Researcher: The target, a glycosyltransferase family 2 protein from Faecalibacterium prausnitzii, presents a strand with backbone groups available for hydrogen bonding, flanked by helices that mix greasy and polar side chains. A binder has to displace water from both kinds of surface.

The target sequence is MVYIVVPIFNTEKYLEQCLKSIHKQTYQNWKCLLVNDGSTDGCSQICETFANGDSRYVYIYEENKGLSAARNKGIECAIDFSGGGA

The starting 64-residue minibinder is QIIWKEIPLPEMPKGFLAGRTENGNIIIVAPPSPEIIEWWENITPEDIEKLAKELDKIIEEYRQ

Predicted structure:
């Protein structure tokens, strides 16, 4: 399985197209972790829309701690999913 | 049971990181950007398998 970590902060300009490009992949065995680092633009709505439409998107919101922290949170969650195997 | 490496691959988009778990899963970090969108639009299942093989080679060399 491929775990895709998308750290997000005020990227509404690119976020929807990025998630659409991931959804269009011919490789189907993926899970996408959307880690919103407290965006103040439309990113939260975009994340909710994709996560509600396809269970392969997992939405994670946190208050802004920096994109390095958001990346690390996404990696930790991906490791937990792969280790659990269930 | 989890082995994670930050492996910046050459010619990859800015902010892109890739790693492999001990049980053979792939983790890709891909922030939203025009370069990452282009990368996803062009990637195939064969490219995923190639990435996995490159990660295995890099991890093997690093463990030596």
């Amino acid at each position: 399985m491929v775990y895709i970590v998308v750290p997000i902060f005020n990227t509404e300009k690119y976020l929807e197209q990025c998630l659409k490009s991931i959804h269009k992949q011919t490789y189907q065995n993926w899970k996408c972790l959307l880690v919103n680092d407290g965006s103040t633009d439309g990113c939260s709505q975009i994340c909710e829309t994709f996560a509600n439409g396809d269970s392969r998107y997992v939405y994670i919101y946190e208050e802004n701690k920096g994109l390095s922290a958001a990346r690390n949170k996404g990696i930790e969650c991906a490791i937990d999913f792969s280790g659990g195997g269930a | 049971q989890i082995i994670w490496k930050e492996i910046p691959l050459p010619e990859m988009p800015k902010g892109f990181l890739a790693g492999r778990t001990e049980n053979g899963n792939i983790i890709i970090v891909a922030p939203p950007s025009p370069e990452i969108i282009e990368w996803w639009e062009n990637i195939t299942p064969e490219d995923i398998e190639k990435l996995a093989k490159e990660l295995d080679k890099i991890i093997e060399e690093y463990r030596q």

Modeller: All structures and binding effects here are computed, not measured. The binder's second strand pairs with the target's backbone at Met1, Tyr3 and Val5. Its first helix lies against the target helix carrying Cys18, while its opening loop and first strand face the one running through Arg71 and Ser82.

Researcher: Consider I26L, I27L, P31E and S33A. In the binder's pairing strand, Ile26 touches target Val2 and Ile27 touches Ala78. In the following loop, Pro31 meets target Pro7 and Ser33 grazes Tyr14. Do these changes raise, lower or preserve predicted binding?

Modeller: They preserve it, and the start remains the working design. Leu26 keeps the backbone pairing, Leu27 shifts to target Tyr3 and Ile75, and Glu31 still meets Pro7. The leucines plausibly offer much the same greasy surface.

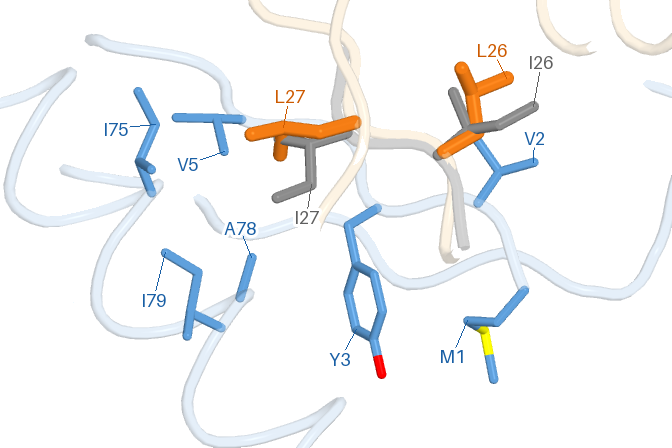
I26L and I27L near target Val2, Tyr3, Ile75 and Ala78, with old side chains gray, new ones orange and target residues blue. Throughout, dashed lines are the polar contacts of just the one model drawn; the description keeps to bonds found in a majority of the models.

Researcher: How should K5F, L17E, T21D and A30H rank against the working design? Lys5 has no steady partner. In the first strand, Leu17 rests on target Arg71 and Thr21 brushes Ser82, while Ala30 pairs with target Val5.

Modeller: Above it in predicted binding, so this becomes the working design. Glu17 forms a salt bridge with target Arg71, Asp21 hydrogen-bonds to Ser82, and His30 adds contact with Ile4 while staying paired. Charge matching and fuller packing may both help, though no change is isolated.

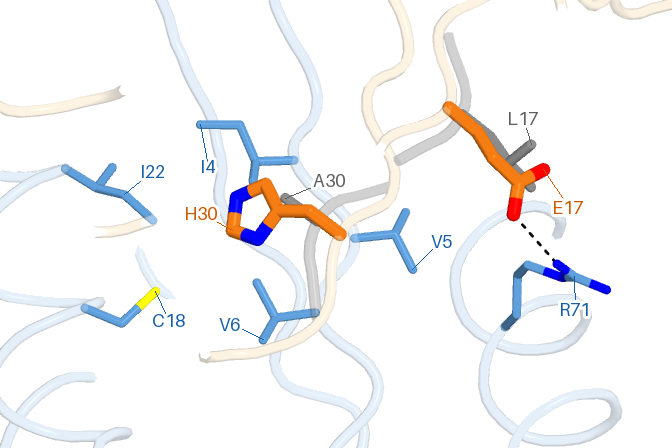
A30H and L17E with target Ile4, Val5 and Arg71.

Researcher: How would you describe the impact of I26Q, P32I and I48K? Ile26 touches target Val2, and the loop's Pro32 nestles among target Val6, Thr11, Tyr14, Leu15 and Cys18. Ile48, in the second helix, meets target Tyr27.

Modeller: Negative, the prediction says. Gln26 stays paired, but Ile32 loses target Cys18 and Lys48 leaves Tyr27. Proline's compact ring may fit that hollow better than a branched chain.

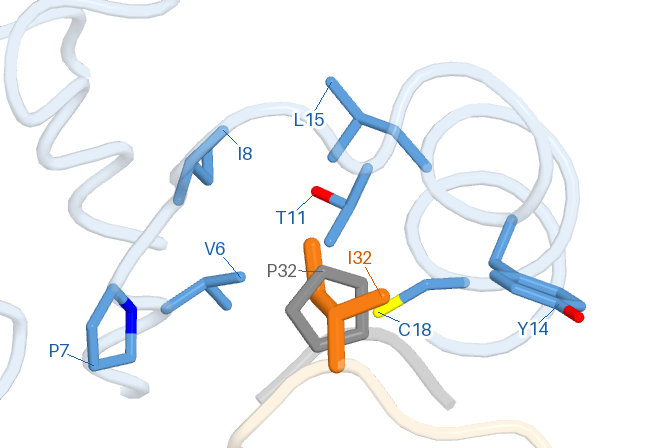
P32I among target Val6, Thr11, Tyr14, Leu15 and Cys18.

Researcher: Take N25E, I28V, H30W and W40N. Along the pairing strand, Asn25 touches target Met1 and Tyr3, Ile28 touches Val2, and His30 touches Ile4. The first helix's Trp40 covers target Ile4, Ser21, Ile22 and Gln25. Does modelled binding rise, fall or hold?

Modeller: It falls. Glu25 gains contacts and Trp30 keeps them, but Val28 no longer reaches target Val2 and Asn40 has no lasting partner. Losing the broad ring at position 40 is a likely contributor.

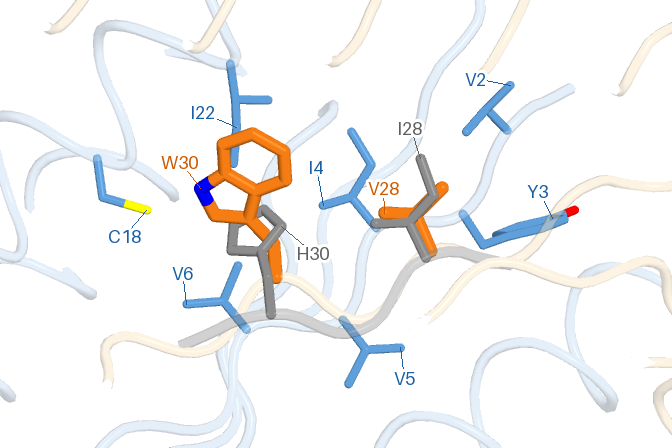
H30W and I28V beside target Val2, Ile4 and Val5.

Researcher: Where does a design with I2L, I27Q, I28L and S33P rank? In the opening loop, Ile2 lies on target Ile75 and Ile79. Ile27 now only skims target Tyr3 and Val5, Ile28 meets Val2, and Ser33 grazes Tyr14.

Modeller: Far below the working design in predicted binding. The binder cannot be placed reliably, so there are no contacts to explain the drop.

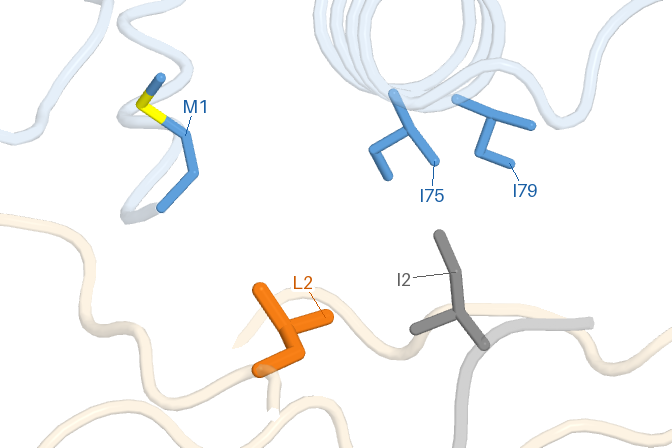
I2L, overlaid on the earlier design's pose, near target Ile75 and Ile79.

Researcher: What is the effect of D21R, N25H, I28Q and I37S? Asp21 bonds to target Ser82, Asn25 meets Met1 and Tyr3, and Ile28 meets Val2. Ile37, in the first helix, lies against target Gln17 and Cys18.

Modeller: Strongly negative, as computed. Yet Arg21 keeps the bond, His25 and Gln28 keep their partners, and Ser37 bonds to the backbone of target Cys18. The contacts explain little, although burying polar groups where two isoleucines sat may be costly.

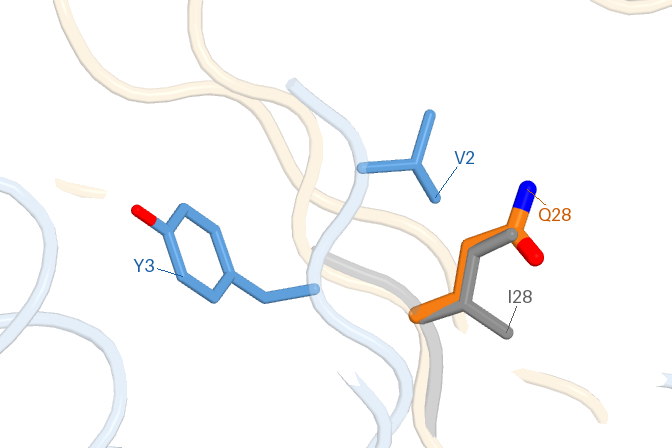
I28Q beside target Val2 and Tyr3.

Researcher: Consider N23E, I28L, P32R and E49N. Asn23, between the strands, hydrogen-bonds to target Ser82. Ile28 meets target Val2, Pro32 fills its hollow, and Glu49 brushes target Tyr27. Is predicted binding raised, lowered or preserved?

Modeller: Lowered. Leu28 keeps the same partners, but Glu23 touches target Ser82 without hydrogen bonds, and Arg32 and Asn49 make no stable contact. A long, charged arginine probably suits the largely nonpolar hollow poorly.

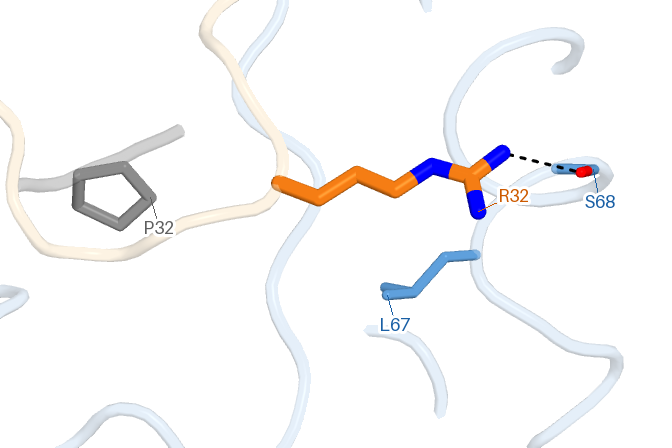
P32R, with the old binder overlaid on the new pose, near target Leu67 and Ser68.

Researcher: How should the loop changes I2L, W4F, L9G and F16L rank? Ile2 touches target Ile75 and Ile79, and Trp4 shares Ile75. The binder's Leu9 and Phe16 have no steady partners.

Modeller: Above the working design in predicted binding, and all four carry forward. Leu2 rests on target Ile79 and Phe4 on Ile75, while Gly9 and Leu16 stay uninvolved. Binder Pro45 regains target Tyr27, but other contacts lapse, leaving the gain without a clear explanation.

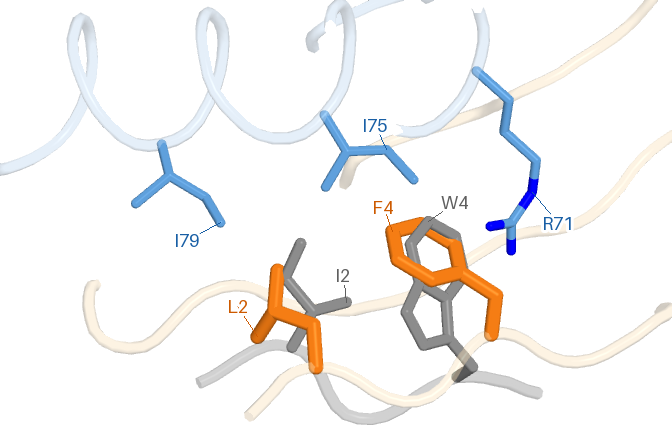
I2L and W4F with target Arg71, Ile75 and Ile79.

Researcher: What impact do F4Y, I27Q, I37V and I43Q have? Phe4 meets target Ile75, and Ile27 now lies on Tyr3 and Ala78. Ile37 spans target Tyr14, Gln17 and Cys18, and Ile43 skims Gln25.

Modeller: A large negative one is predicted. Tyr4 keeps its contact, but Gln27 moves to target Ile75, Val37 loses Tyr14, and Gln43 disengages. Hydrogen bonds to target Ser82 also disappear. Thinner hydrophobic cover on both flanks may be responsible.

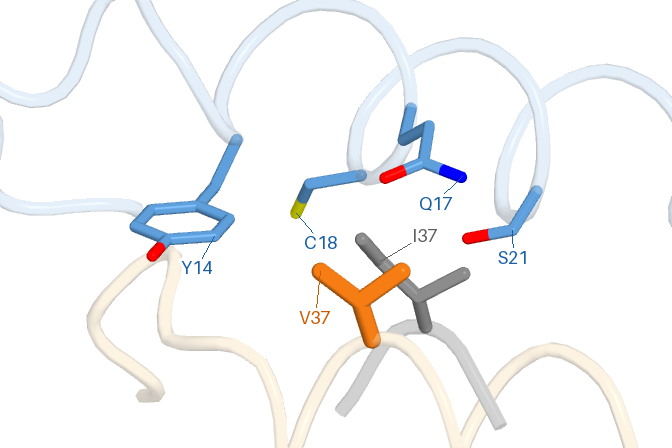
I37V against target Tyr14, Gln17 and Cys18.

Researcher: Take N23L, N25V, I37L and I48L. The asparagines bond to the target backbone at Ser82 and Met1 respectively. Ile37 lies by target Cys18, and Ile48 grazes Val2. Does computed binding rise, fall or hold?

Modeller: It falls sharply, with no dependable bound arrangement. Leucine and valine side chains cannot make the asparagines' hydrogen bonds, which is one possible cause.

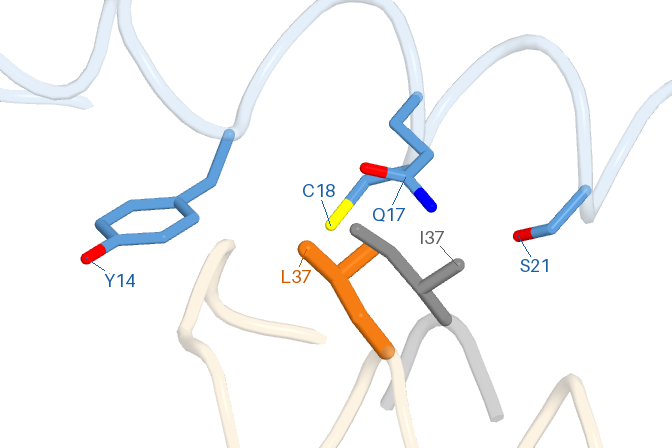
I37L with target Tyr14, Gln17, Cys18 and Ser21.

Researcher: Where do S33E, E41F and I48G place the design? The old residues only brush target Tyr14, Ser21 and Val2, respectively.

Modeller: Far below the working design in modelled binding, and its placement is uncertain. Such light contacts do not explain that, though glycine might destabilize the binder's second helix.

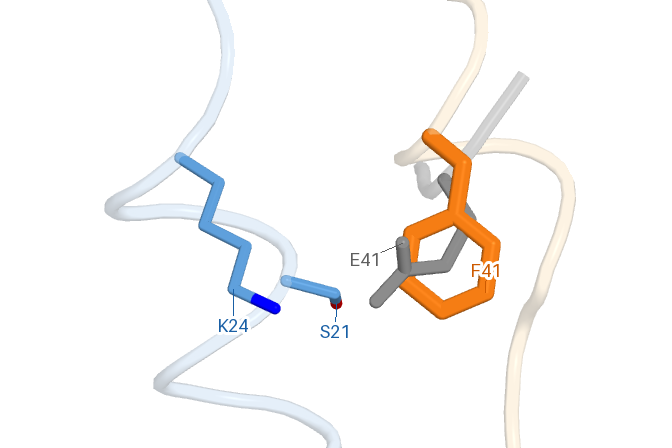
E41F, overlaid on the earlier design's pose, near target Ser21 and Lys24.

Researcher: How would you describe N23E, P32W, P34W and E41Q? Asn23 bonds to target Ser82, and Pro32 occupies its hollow. In the first helix, Pro34 rests on target Tyr14 and Glu41 skims Ser21.

Modeller: Very unfavorable for predicted binding. Gln41 settles against target Ser21, but Glu23 loses the hydrogen bond and neither tryptophan finds a steady partner. The prolines probably supply a shape that bulky rings cannot reproduce.

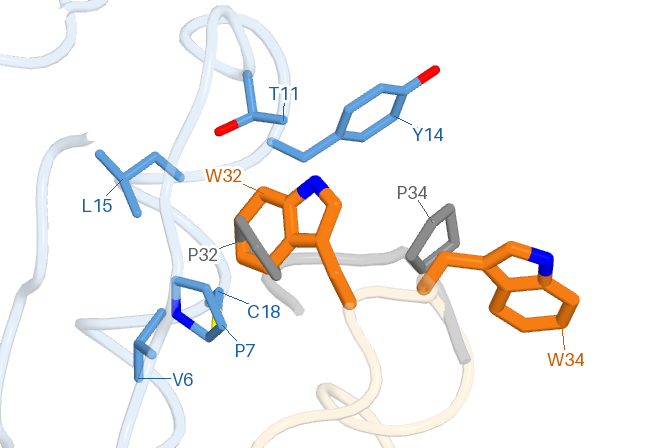
P32W and P34W with target Val6, Tyr14, Leu15 and Cys18.

Researcher: Consider D21L, N25A, H30M and P45N. Asp21 and Asn25 bond to target Ser82 and Met1. His30 touches target Ile4, and the second helix's Pro45 meets target Thr26 and Tyr27. Do they raise, lower or preserve expected binding?

Modeller: They lower it greatly. Leu21 finds target Tyr3 and Ile79, but both side-chain hydrogen bonds vanish. Met30 loses target Ile4 and Asn45 loses Thr26. The new greasy contact apparently cannot offset those losses.

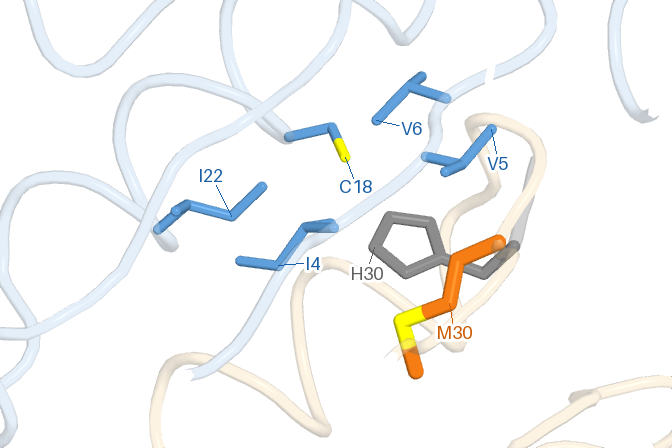
H30M near target Ile4, Val5 and Cys18.

Researcher: How should I26K, I27V, I28S and E41Y rank? Ile26 and Ile28 pair with the target strand, Ile27 lies on target Tyr3 and Ala78, and Glu41 grazes Ser21.

Modeller: Far below the working design, by prediction, with no trustworthy complex. Stripping hydrophobic bulk from consecutive positions may undermine the pairing strand.

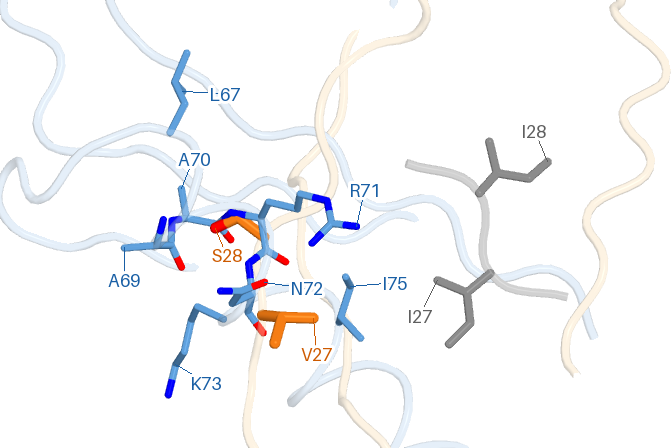
I28S and I27V, overlaid on the earlier design's pose, with target Leu67, Arg71 and Ile75.

Researcher: What is the impact of F4W, N25L and I36Y? Phe4 touches target Ile75, Asn25 bonds to Met1, and Ile36, in the first helix, brushes target Cys18.

Modeller: Strongly negative in the prediction. Trp4 keeps target Ile75, Tyr36 skims Ser21, and Leu25 shifts toward Ile79 and Ser82. Hydrogen bonds to target Met1 and Ser82 are lost, including part of the strand pairing, suggesting that Asn25 helps organize this corner.

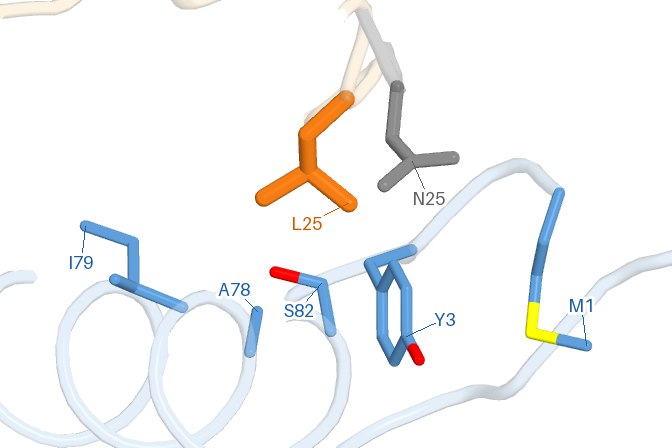
N25L among target Met1, Tyr3, Ile79 and Ser82.

Researcher: Take N25S, I27V, V29S and P45R. Asn25 bonds to target Met1, and Ile27 meets Tyr3 and Ala78. Val29 touches target Val5, Pro7, Arg71 and Ile75, while Pro45 meets Thr26 and Tyr27. Does modelled binding rise, fall or hold?

Modeller: It falls. Ser25 and Ser29 hydrogen-bond to target Ser82 and Arg71, but every changed position loses some packing. The new bonds seem insufficient compensation.

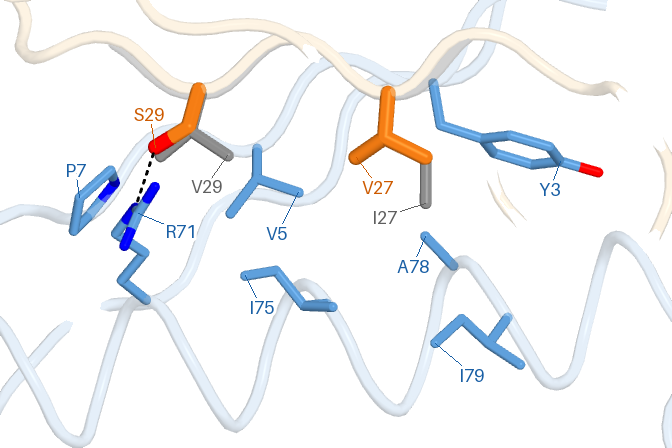
V29S and I27V with target Tyr3, Val5, Arg71 and Ala78.

Researcher: Where do D21T, I26V and P34G rank? Asp21 bonds to target Ser82, Ile26 pairs with Met1 and Tyr3, and Pro34 rests on Tyr14.

Modeller: Far below the working design in predicted binding. With no reliable placement the cause is unclear, but glycine could loosen the start of the first helix.

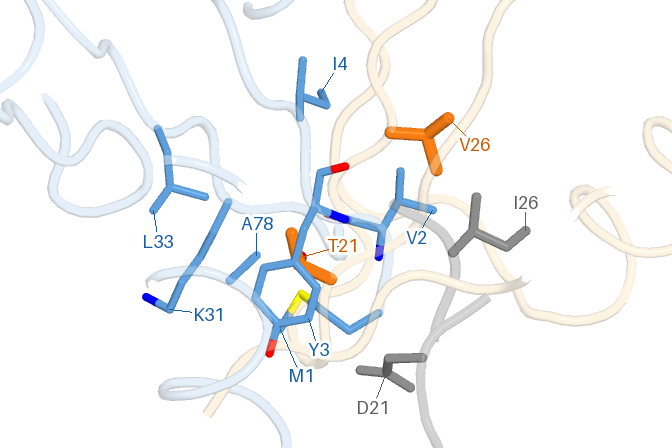
I26V and D21T, overlaid on the earlier design's pose, near target Met1, Val2 and Tyr3.

Researcher: How would you describe the impact of F4M, I28L and V29A? Phe4 meets target Ile75, Ile28 meets Val2, and Val29 reaches Val5, Pro7, Arg71 and Ile75.

Modeller: Positive for predicted binding, making this the working design. Met4 and Leu28 keep the same partners, while Ala29 only grazes target Val5. The contacts do not explain the gain, though a smaller residue might let the strand settle more comfortably. I28L also appears in losing designs, so its own contribution is unresolved.

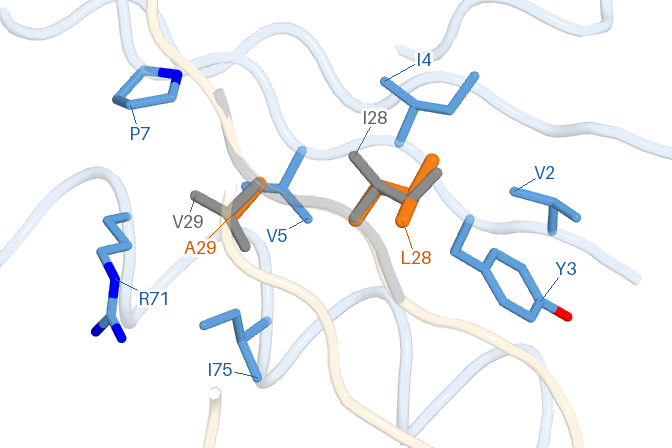
I28L and V29A with target Val2, Val5, Pro7 and Arg71.

Researcher: Which design is best overall?

Modeller: That one, which has a confidently modelled interface and is predicted to bind far better than the start. It carries I2L, W4M, K5F, L9G, F16L, L17E, T21D, I28L, V29A and A30H.

Its sequence is QLIMFEIPGPEMPKGLEAGRDENGNIILAHPPSPEIIEWWENITPEDIEKLAKELDKIIEEYRQ

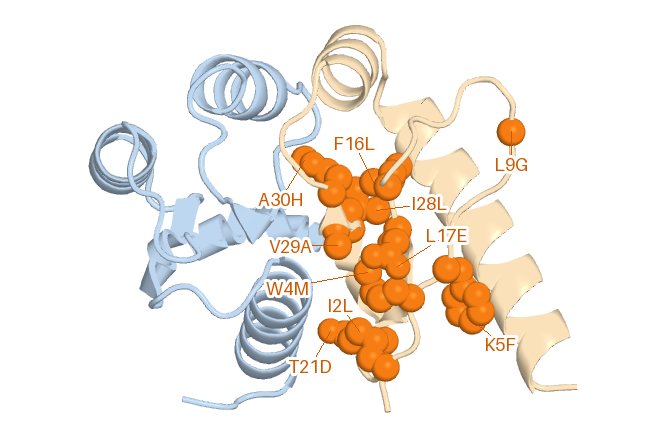
The final complex, with the target pale blue, the binder pale orange and side chains that differ from the start as orange spheres.

Researcher: What does this target want from a binder?

Modeller: The changes come in groups, so individual preferences are inferences. The predictions favor a strand paired through binder positions 26, 28 and 30, with isoleucine or leucine at 26 to 28, room for alanine at 29, and His30 against target Ile4. On one flank, they favor the binder's compact Pro32 and Pro34 and hydrophobic Ile37 and Trp40.

On the other flank, they favor nonpolar residues at binder positions 2 and 4 over target Ile75 and Ile79, and an acid at 17 facing target Arg71. Short polar side chains at 21, 23 and 25 supply hydrogen bonds to target Ser82 and Met1. The predictions argue against making that polar corner greasy, putting polar residues in the strand's hydrophobic middle, replacing Pro32 or Pro34, or shrinking Ile37 or Trp40.